# Reading a minibinder interface, one mutation at a time

The starting design is a 77-residue minibinder modelled against a transglycosylase from Lysinibacillus, whose sequence here may cover just one domain. All structures, and the effects judged from them, are computed predictions rather than measurements.

Target sequence: MEPIYAKCNKSCGHKFYVQHFKKDKLQHTIEKTYFTCPNCGREYICFYTDEYTRYQQARIRELFRQMKWASSDELERLKQEESNLKEEIIHSMSEVRKLIES

Starting design: NKNKTYTKTINIDGSTIIAQFKGGRYIIKVERDGIDTEFSFKTLDKAFDFAVDKSEMNAYVLLNALEIYEFLKEVQQ

The predicted pose of the binder on its target:
């Protein structure tokens, strides 16, 4: 795996490697995924998920793996399924984020 | 043109995802909430595997993995 580089643009400006993302359990099944700047300690929140959105993400990963082996006709069908699922995931993750940040 | 940089920008839910092909390398950048992250890969397959399999590190990259892949595949010619 290539290194993951981050720069703390709006605080200390420190450049560092992100080795691990931290996950905190919040209410219900909601998880907060974030990392911190090792120099200033600022938290950078990547996203929130719940059990349903994590399930949806697993579904879209499986679609991408199926596309690897798909015929041309099947690929068109899989791309439509991907587009529909992507829209659903965006909506669902936005709703989780609104619940926590409102 | 060996010096040309090919760039695609995707805006999604407060994040900006930037896919680049530059100097023979495949680059995915994410800008969100005052931090920039950059992921660099030597092959298209590794860039795609990252986008698909490491989504727990950045779900917005996962959601756009197909669009990123198709862009990088087209411009690497």
């Amino acid at each position: 795996m290539e290194p993951i580089y981050a720069k703390c643009n709006k605080s200390c400006g420190h450049k560092f490697y992100v080795q691990h993302f931290k996950k905190d359990k919040l209410q219900h099944t909601i998880e907060k995924t974030y990392f911190t700047c090792p120099n200033c300690g600022r938290e950078y929140i990547c996203f929130y998920t719940d059990e349903y959105t994590r399930y949806q993400q697993a579904r879209i990963r499986e679609l991408f793996r199926q596309m690897k082996w798909a015929s041309s006709d099947e690929l068109e069908r899989l791309k439509q399924e991907e587009s529909n699922l992507k829209e659903e995931i965006i909506h669902s993750m936005s709703e989780v984020r609104k619940l926590i940040e409102s | 043109n060996k010096n040309k940089t090919y760039t695609k920008t995707i805006n999604i839910d407060g994040s900006t995802i930037i896919a680049q092909f530059k100097g023979g390398r495949y680059i995915i950048k994410v800008e969100r909430d005052g931090i920039d992250t950059e992921f660099s890969f030597k092959t298209l397959d590794k860039a795609f595997d990252f986008a698909v399999d490491k989504s727990e590190m950045n779900a917005y990259v996962l959601l756009n993995a197909l669009e990123i892949y198709e862009f990088l595949k087209e411009v690497q010619q």

The binder's fourth strand pairs with a target strand, with backbone hydrogen bonds running from binder D36 and E38 to target K7 and Y5. The binder's two helices meet a helical part of the target, where binder F48, V52, L62, A65 and L66 gather around target F64. Salt bridges join binder D13, D53 and E70 to target R97, R65 and K79, respectively.

Each variant makes one binder mutation in the current lead, the best design so far, and is compared with it. The starting design is the first lead.

## 1. S55→A

This mutation, in the loop between the binder's helices, is predicted to be harmless. Serine hydrogen-bonds to target R61, whereas alanine has no hydroxyl and only grazes target F47 and R61. The bond therefore seems dispensable. A tie does not displace the current lead, so serine stays.

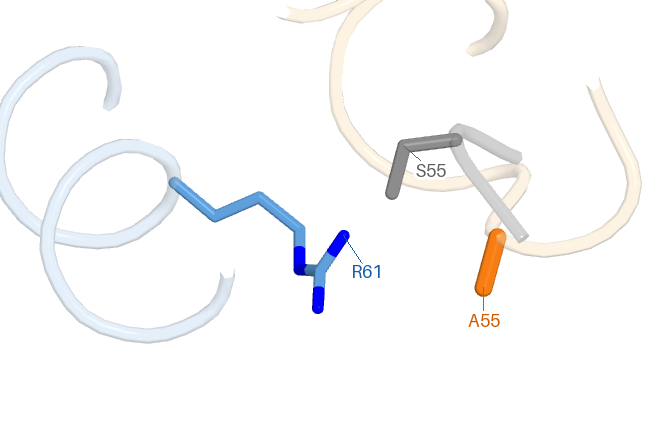
S55→A beside target R61, with the old side chain in gray, the new one in orange and target residues in blue. Throughout, dashed lines are the polar contacts of just the one model drawn; some don't hold up in repeat predictions, and the text doesn't count them.

## 2. D53→L

Predicted affinity is about the same with leucine at this position in the first helix. The salt bridge to target R65 disappears, and leucine finds no lasting partner. Salt bridges near solvent often repay little more than the cost of shedding water, which may be the case here. The variant is set aside.

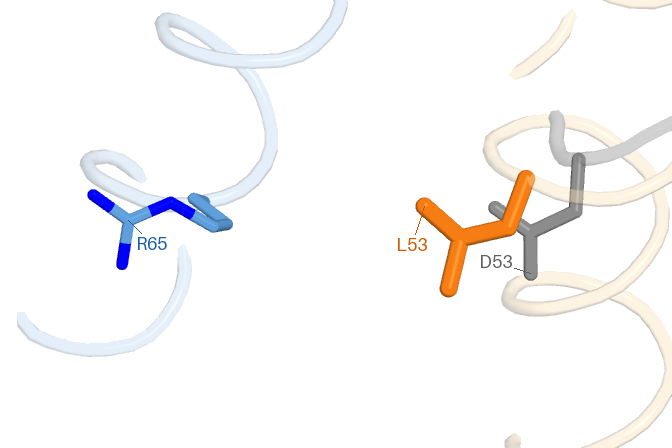
D53→L shown with target R65.

## 3. E56→Y

The modelled interface holds level after this loop mutation. Glutamate brushes target K23, T33 and F47, and tyrosine is just as loosely associated with target F47 and R61. An aromatic ring probably offers little without a surface to settle against, and the lead keeps glutamate.

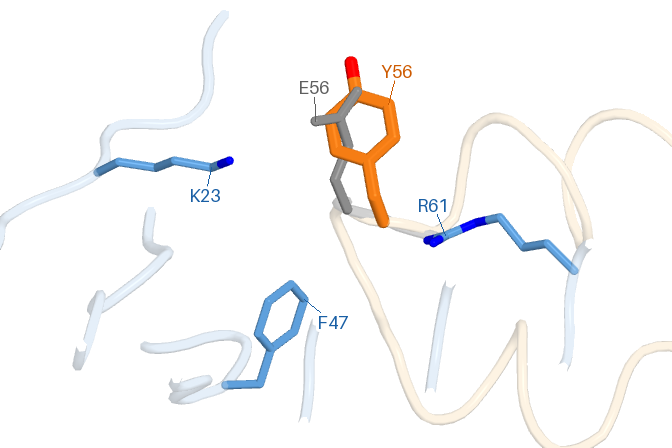
E56→Y with target K23, F47 and R61.

## 4. N64→D

Aspartate at this site in the second helix is predicted to be neutral and is not adopted. A hydrogen bond to target K86 becomes a salt bridge with the same lysine. The two similarly shaped side chains apparently serve it about equally well.

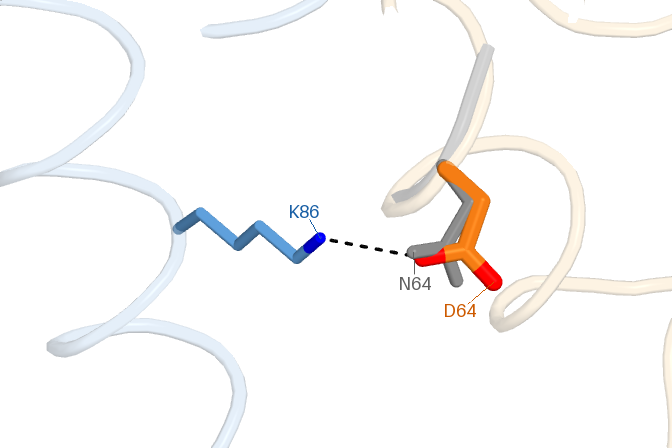
N64→D next to target K86.

## 5. S55→L

With leucine in the loop between the helices, the modelled interface deteriorates. Serine's hydrogen bond to target R61 gives way to packing against target Q57 and R61. Alanine loses that bond without penalty, so the likelier problem is leucine's nonpolar bulk beside these polar residues. The lead retains serine.

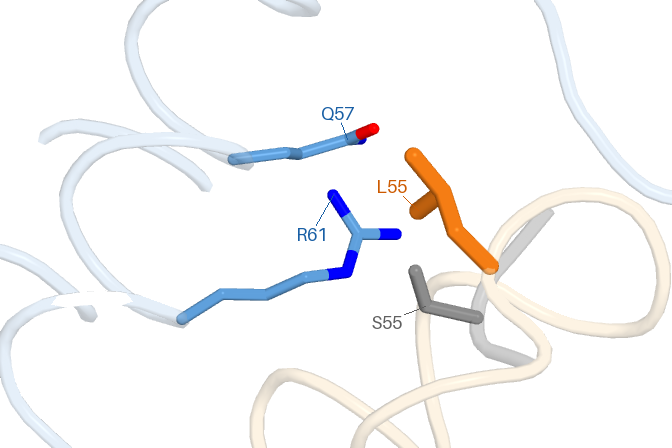
S55→L with target Q57 and R61.

## 6. E38→R

Reversing this charge on the fourth strand leaves predicted affinity essentially unchanged. Both residues pair with target Y5 through the backbone, and arginine also rests against it. Strand pairing uses main-chain atoms, which may explain the indifference to the side chain. Glutamate remains.

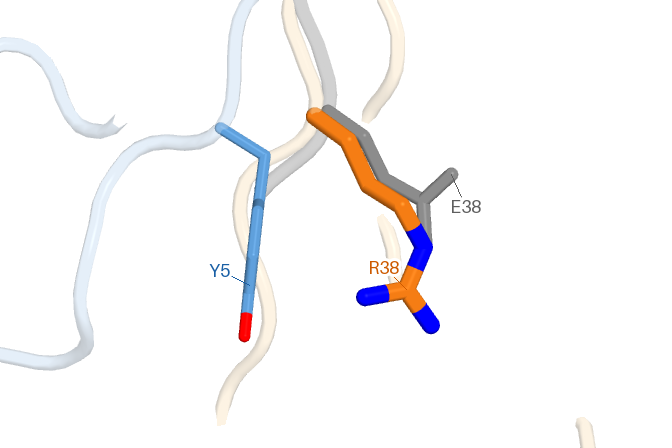
E38→R alongside target Y5.

## 7. L62→V

This mutation in the second helix is predicted to be harmful and is rejected. Leucine nestles among target Q57, I60, R61 and F64, while the shorter valine reaches only R61. The site probably needs leucine's reach as well as its hydrophobicity, and valine's weaker preference for helices may add to the cost.

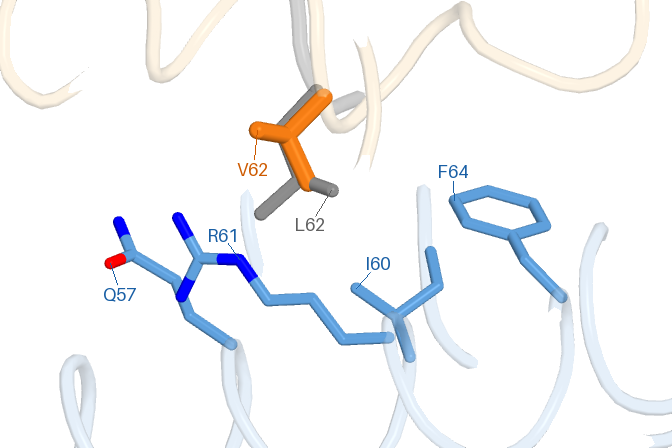
L62→V among target Q57, I60, R61 and F64.

## 8. I35→V

Trimming this fourth-strand side chain is predicted to be harmless. Isoleucine lies against target A6, K7, F16, F35 and Y44, of which valine keeps F35 and Y44. Those remaining aromatic contacts may be enough to seat the strand. With nothing gained, isoleucine stays.

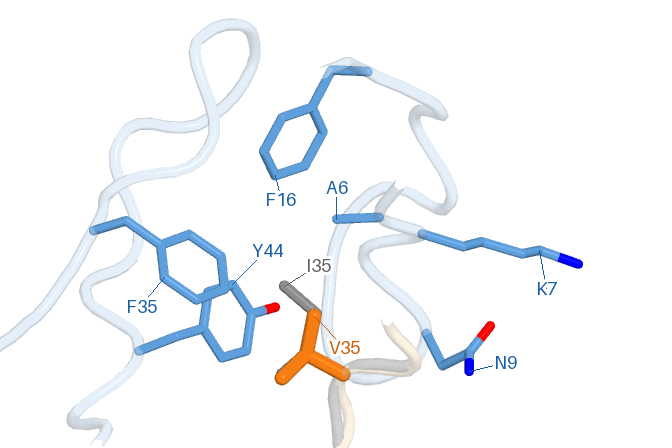
I35→V with target A6, K7, N9, F16, F35 and Y44.

## 9. M57→P

The modelled interface is neither better nor worse with proline in this loop. Methionine contacts target I4 and F21, and proline contacts target F21 and C46. Elsewhere, binder I35 loses target F16 and binder L66 loses target F64. The contacts do not explain why these losses cost so little. The lead is unchanged.

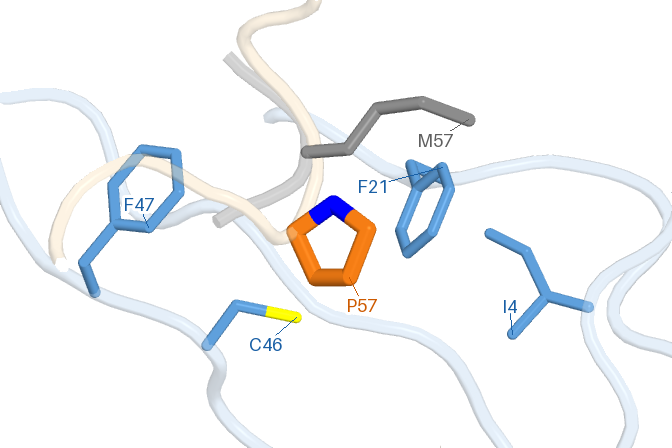
M57→P with target I4, F21, C46 and F47.

## 10. R32→K

Predicted affinity hardly moves with this third-strand mutation. Arginine sits near the similarly positive target R97, whereas lysine hydrogen-bonds to the backbone of target I45 and C46. Binder F48 gains contact with target K68, but binder I35 loses target K7. The changes may offset one another, and arginine is retained.

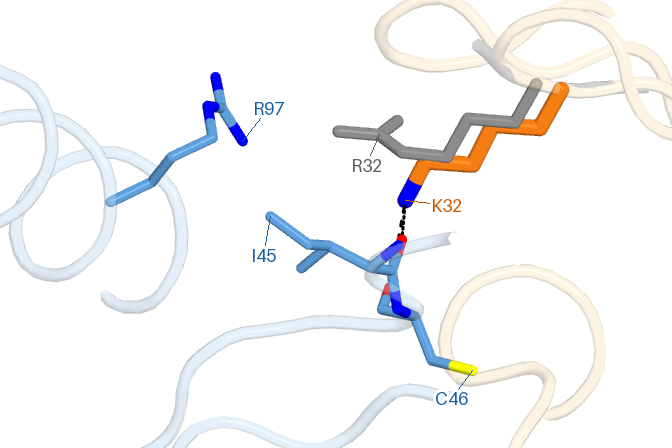
R32→K with target I45, C46 and R97.

## 11. S40→Y

A larger residue here on the fourth strand has no clear predicted effect. Serine only skims target E2, tyrosine makes no consistent contact, and binder F48 slips away from target F64. Position 40 seems poorly placed to engage the target, and the mutation is dropped.

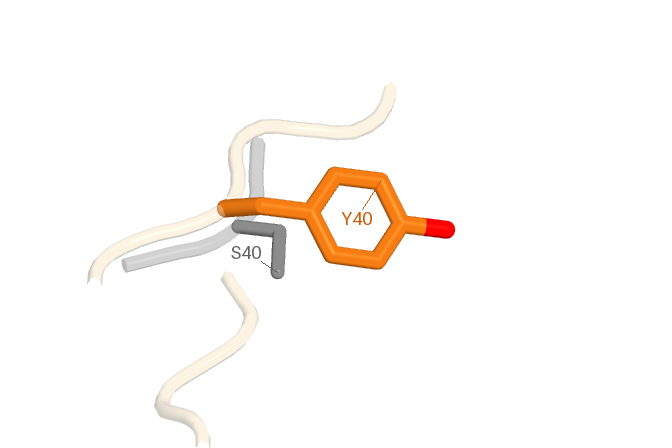
S40→Y, with no target residue close enough to draw.

## 12. L62→K

Predicted affinity is lower with lysine at this second-helix position. Leucine's packing against target Q57, I60, R61 and F64 is replaced by a positive charge near R61. Binder F48 also loses target F64, binder V52 its backbone hydrogen bond to target R61, and binder D53 its salt bridge to target R65. Repulsion and lost packing plausibly loosen the whole patch, so leucine stays.

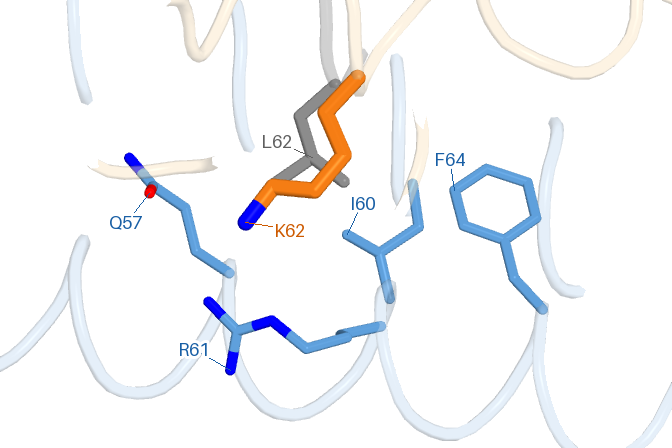
L62→K with target Q57, I60, R61 and F64.

## 13. L62→Q

The modelled interface also deteriorates with glutamine, which is discarded. Of leucine's partners it keeps only target I60, and the backbone of binder V52 again loses its bond to target R61. Glutamine is uncharged, so repulsion cannot be the common explanation. Together, the substitutions suggest a need for a nonpolar side chain large enough to fill the site.

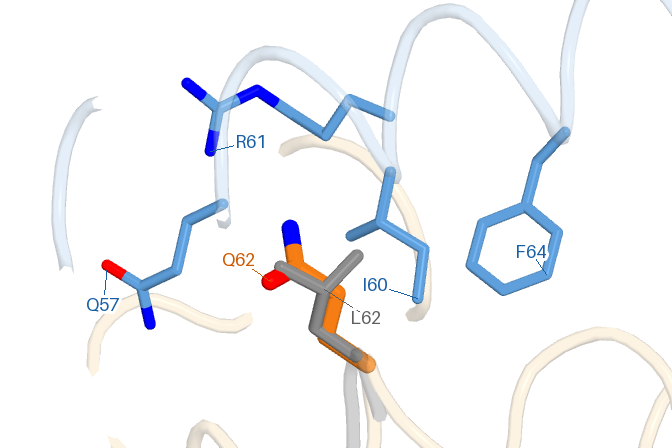
L62→Q amid target Q57, I60, R61 and F64.

## 14. N58→D

This loop mutation is predicted to be harmless but brings no benefit. Either residue makes only glancing contact with target F47, so the new charge has no evident partner. Neighboring binder M57 picks up target F35, apparently to little effect. The lead keeps asparagine.

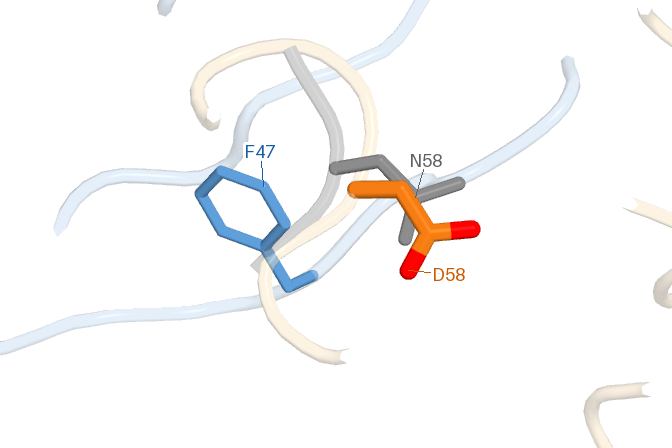
N58→D near target F47.

## 15. F41→L

Predicted affinity stays level when leucine replaces this fourth-strand ring. Contact with target E2 becomes marginal, while binder F48 gains contact with target K68. A ring resting on a charged side chain may contribute little to begin with. The variant is not carried forward.

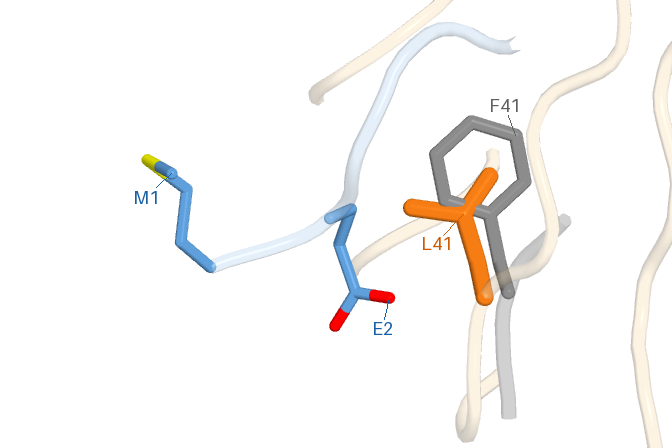
F41→L with target M1 and E2.

## 16. L66→W

The modelled interface improves with tryptophan in the second helix, and this variant becomes the current lead. Leucine contacts target F64, M67 and K79. Tryptophan keeps F64 and M67 and trades K79 for target K68 and L75. Its broad ring probably covers more of this helical surface, where even lysine offers a nonpolar stem.

Other gains may contribute: binder D33 forms a salt bridge with target K10, and binder F48 and V52 settle against target K68 and R65, respectively.

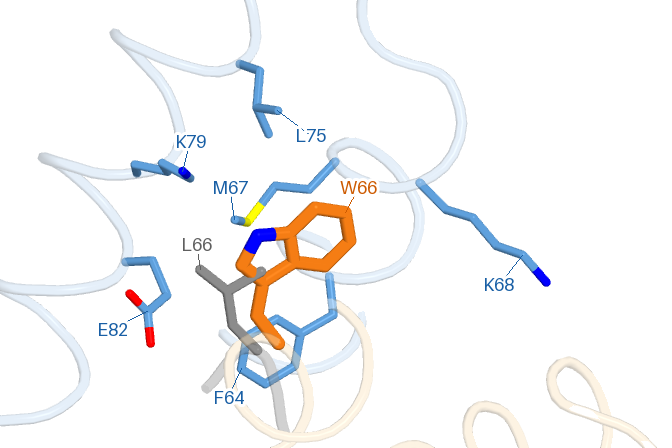
L66→W with target F64, M67, K68, L75, K79 and E82.

## 17. F39→V

Added to the lead carrying W66, this fourth-strand mutation is predicted to be helpful and is kept. Phenylalanine contacts target I4, whereas valine contacts both target E2 and I4. Binder F50 now reaches target I4 too, although binder S55 loses its hydrogen bond to target R61. Valine suits strands, and its smaller size may let the target's N-terminal segment nestle closer.

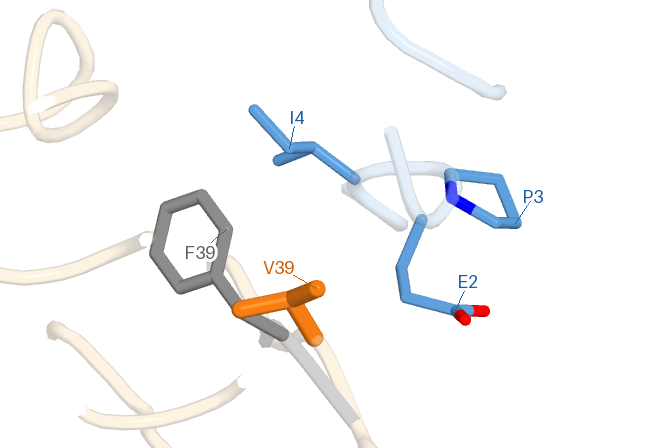
F39→V with target E2, P3 and I4.

## 18. F21→L

In the lead carrying W66 and V39, this mutation on the binder's second strand leaves predicted affinity about where it was. Neither side chain has a persistent contact with the target, which is consistent with the lack of effect. Phenylalanine stays.

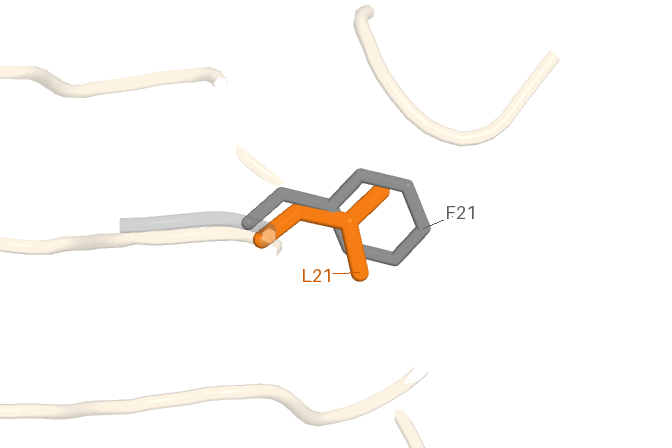
Binder F21→L, with no target residue near enough to show.

## The final design

The best design overall combines L66→W and F39→V. Its modelled interface is far better than that of the starting design and is predicted with confidence.

Final sequence: NKNKTYTKTINIDGSTIIAQFKGGRYIIKVERDGIDTEVSFKTLDKAFDFAVDKSEMNAYVLLNAWEIYEFLKEVQQ

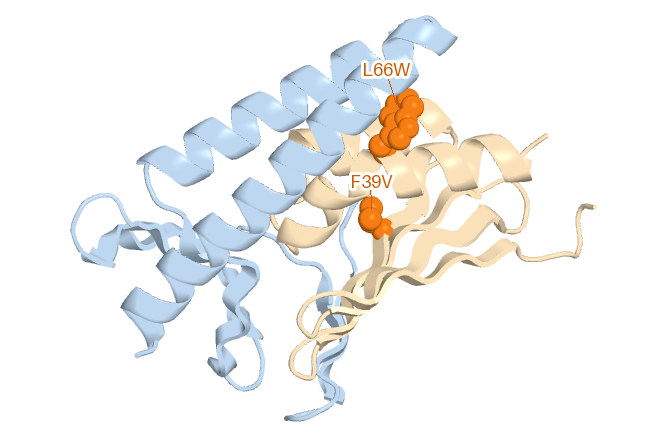
The whole final complex, with the target in pale blue, the binder in pale orange and the side chains that differ from the start as orange spheres.

## What this target wants from a binder

The predictions favor well-fitted hydrophobic side chains around target F64. Binder position 62 does best with leucine among the residues tried, and position 66 prefers tryptophan to leucine, extending to target K68 and L75. Binder F48, V52 and A65 complete this patch, while binder A59 and L63 cover nearby nonpolar surface, though these supporting positions are untested.

Along the target's N-terminal segment, the favored design keeps backbone pairing through binder G34, D36 and E38. Either isoleucine or valine serves at binder position 35, against target F35 and Y44. At binder position 39, beside target I4, compact valine is preferred to phenylalanine.

The predictions argue against a shorter, polar or positively charged residue at binder position 62, and against leucine-like bulk at position 55, both next to target R61. The individual side-chain hydrogen bonds and salt bridges varied here make little difference, so predicted affinity appears to depend chiefly on matching each nonpolar side chain to the space available.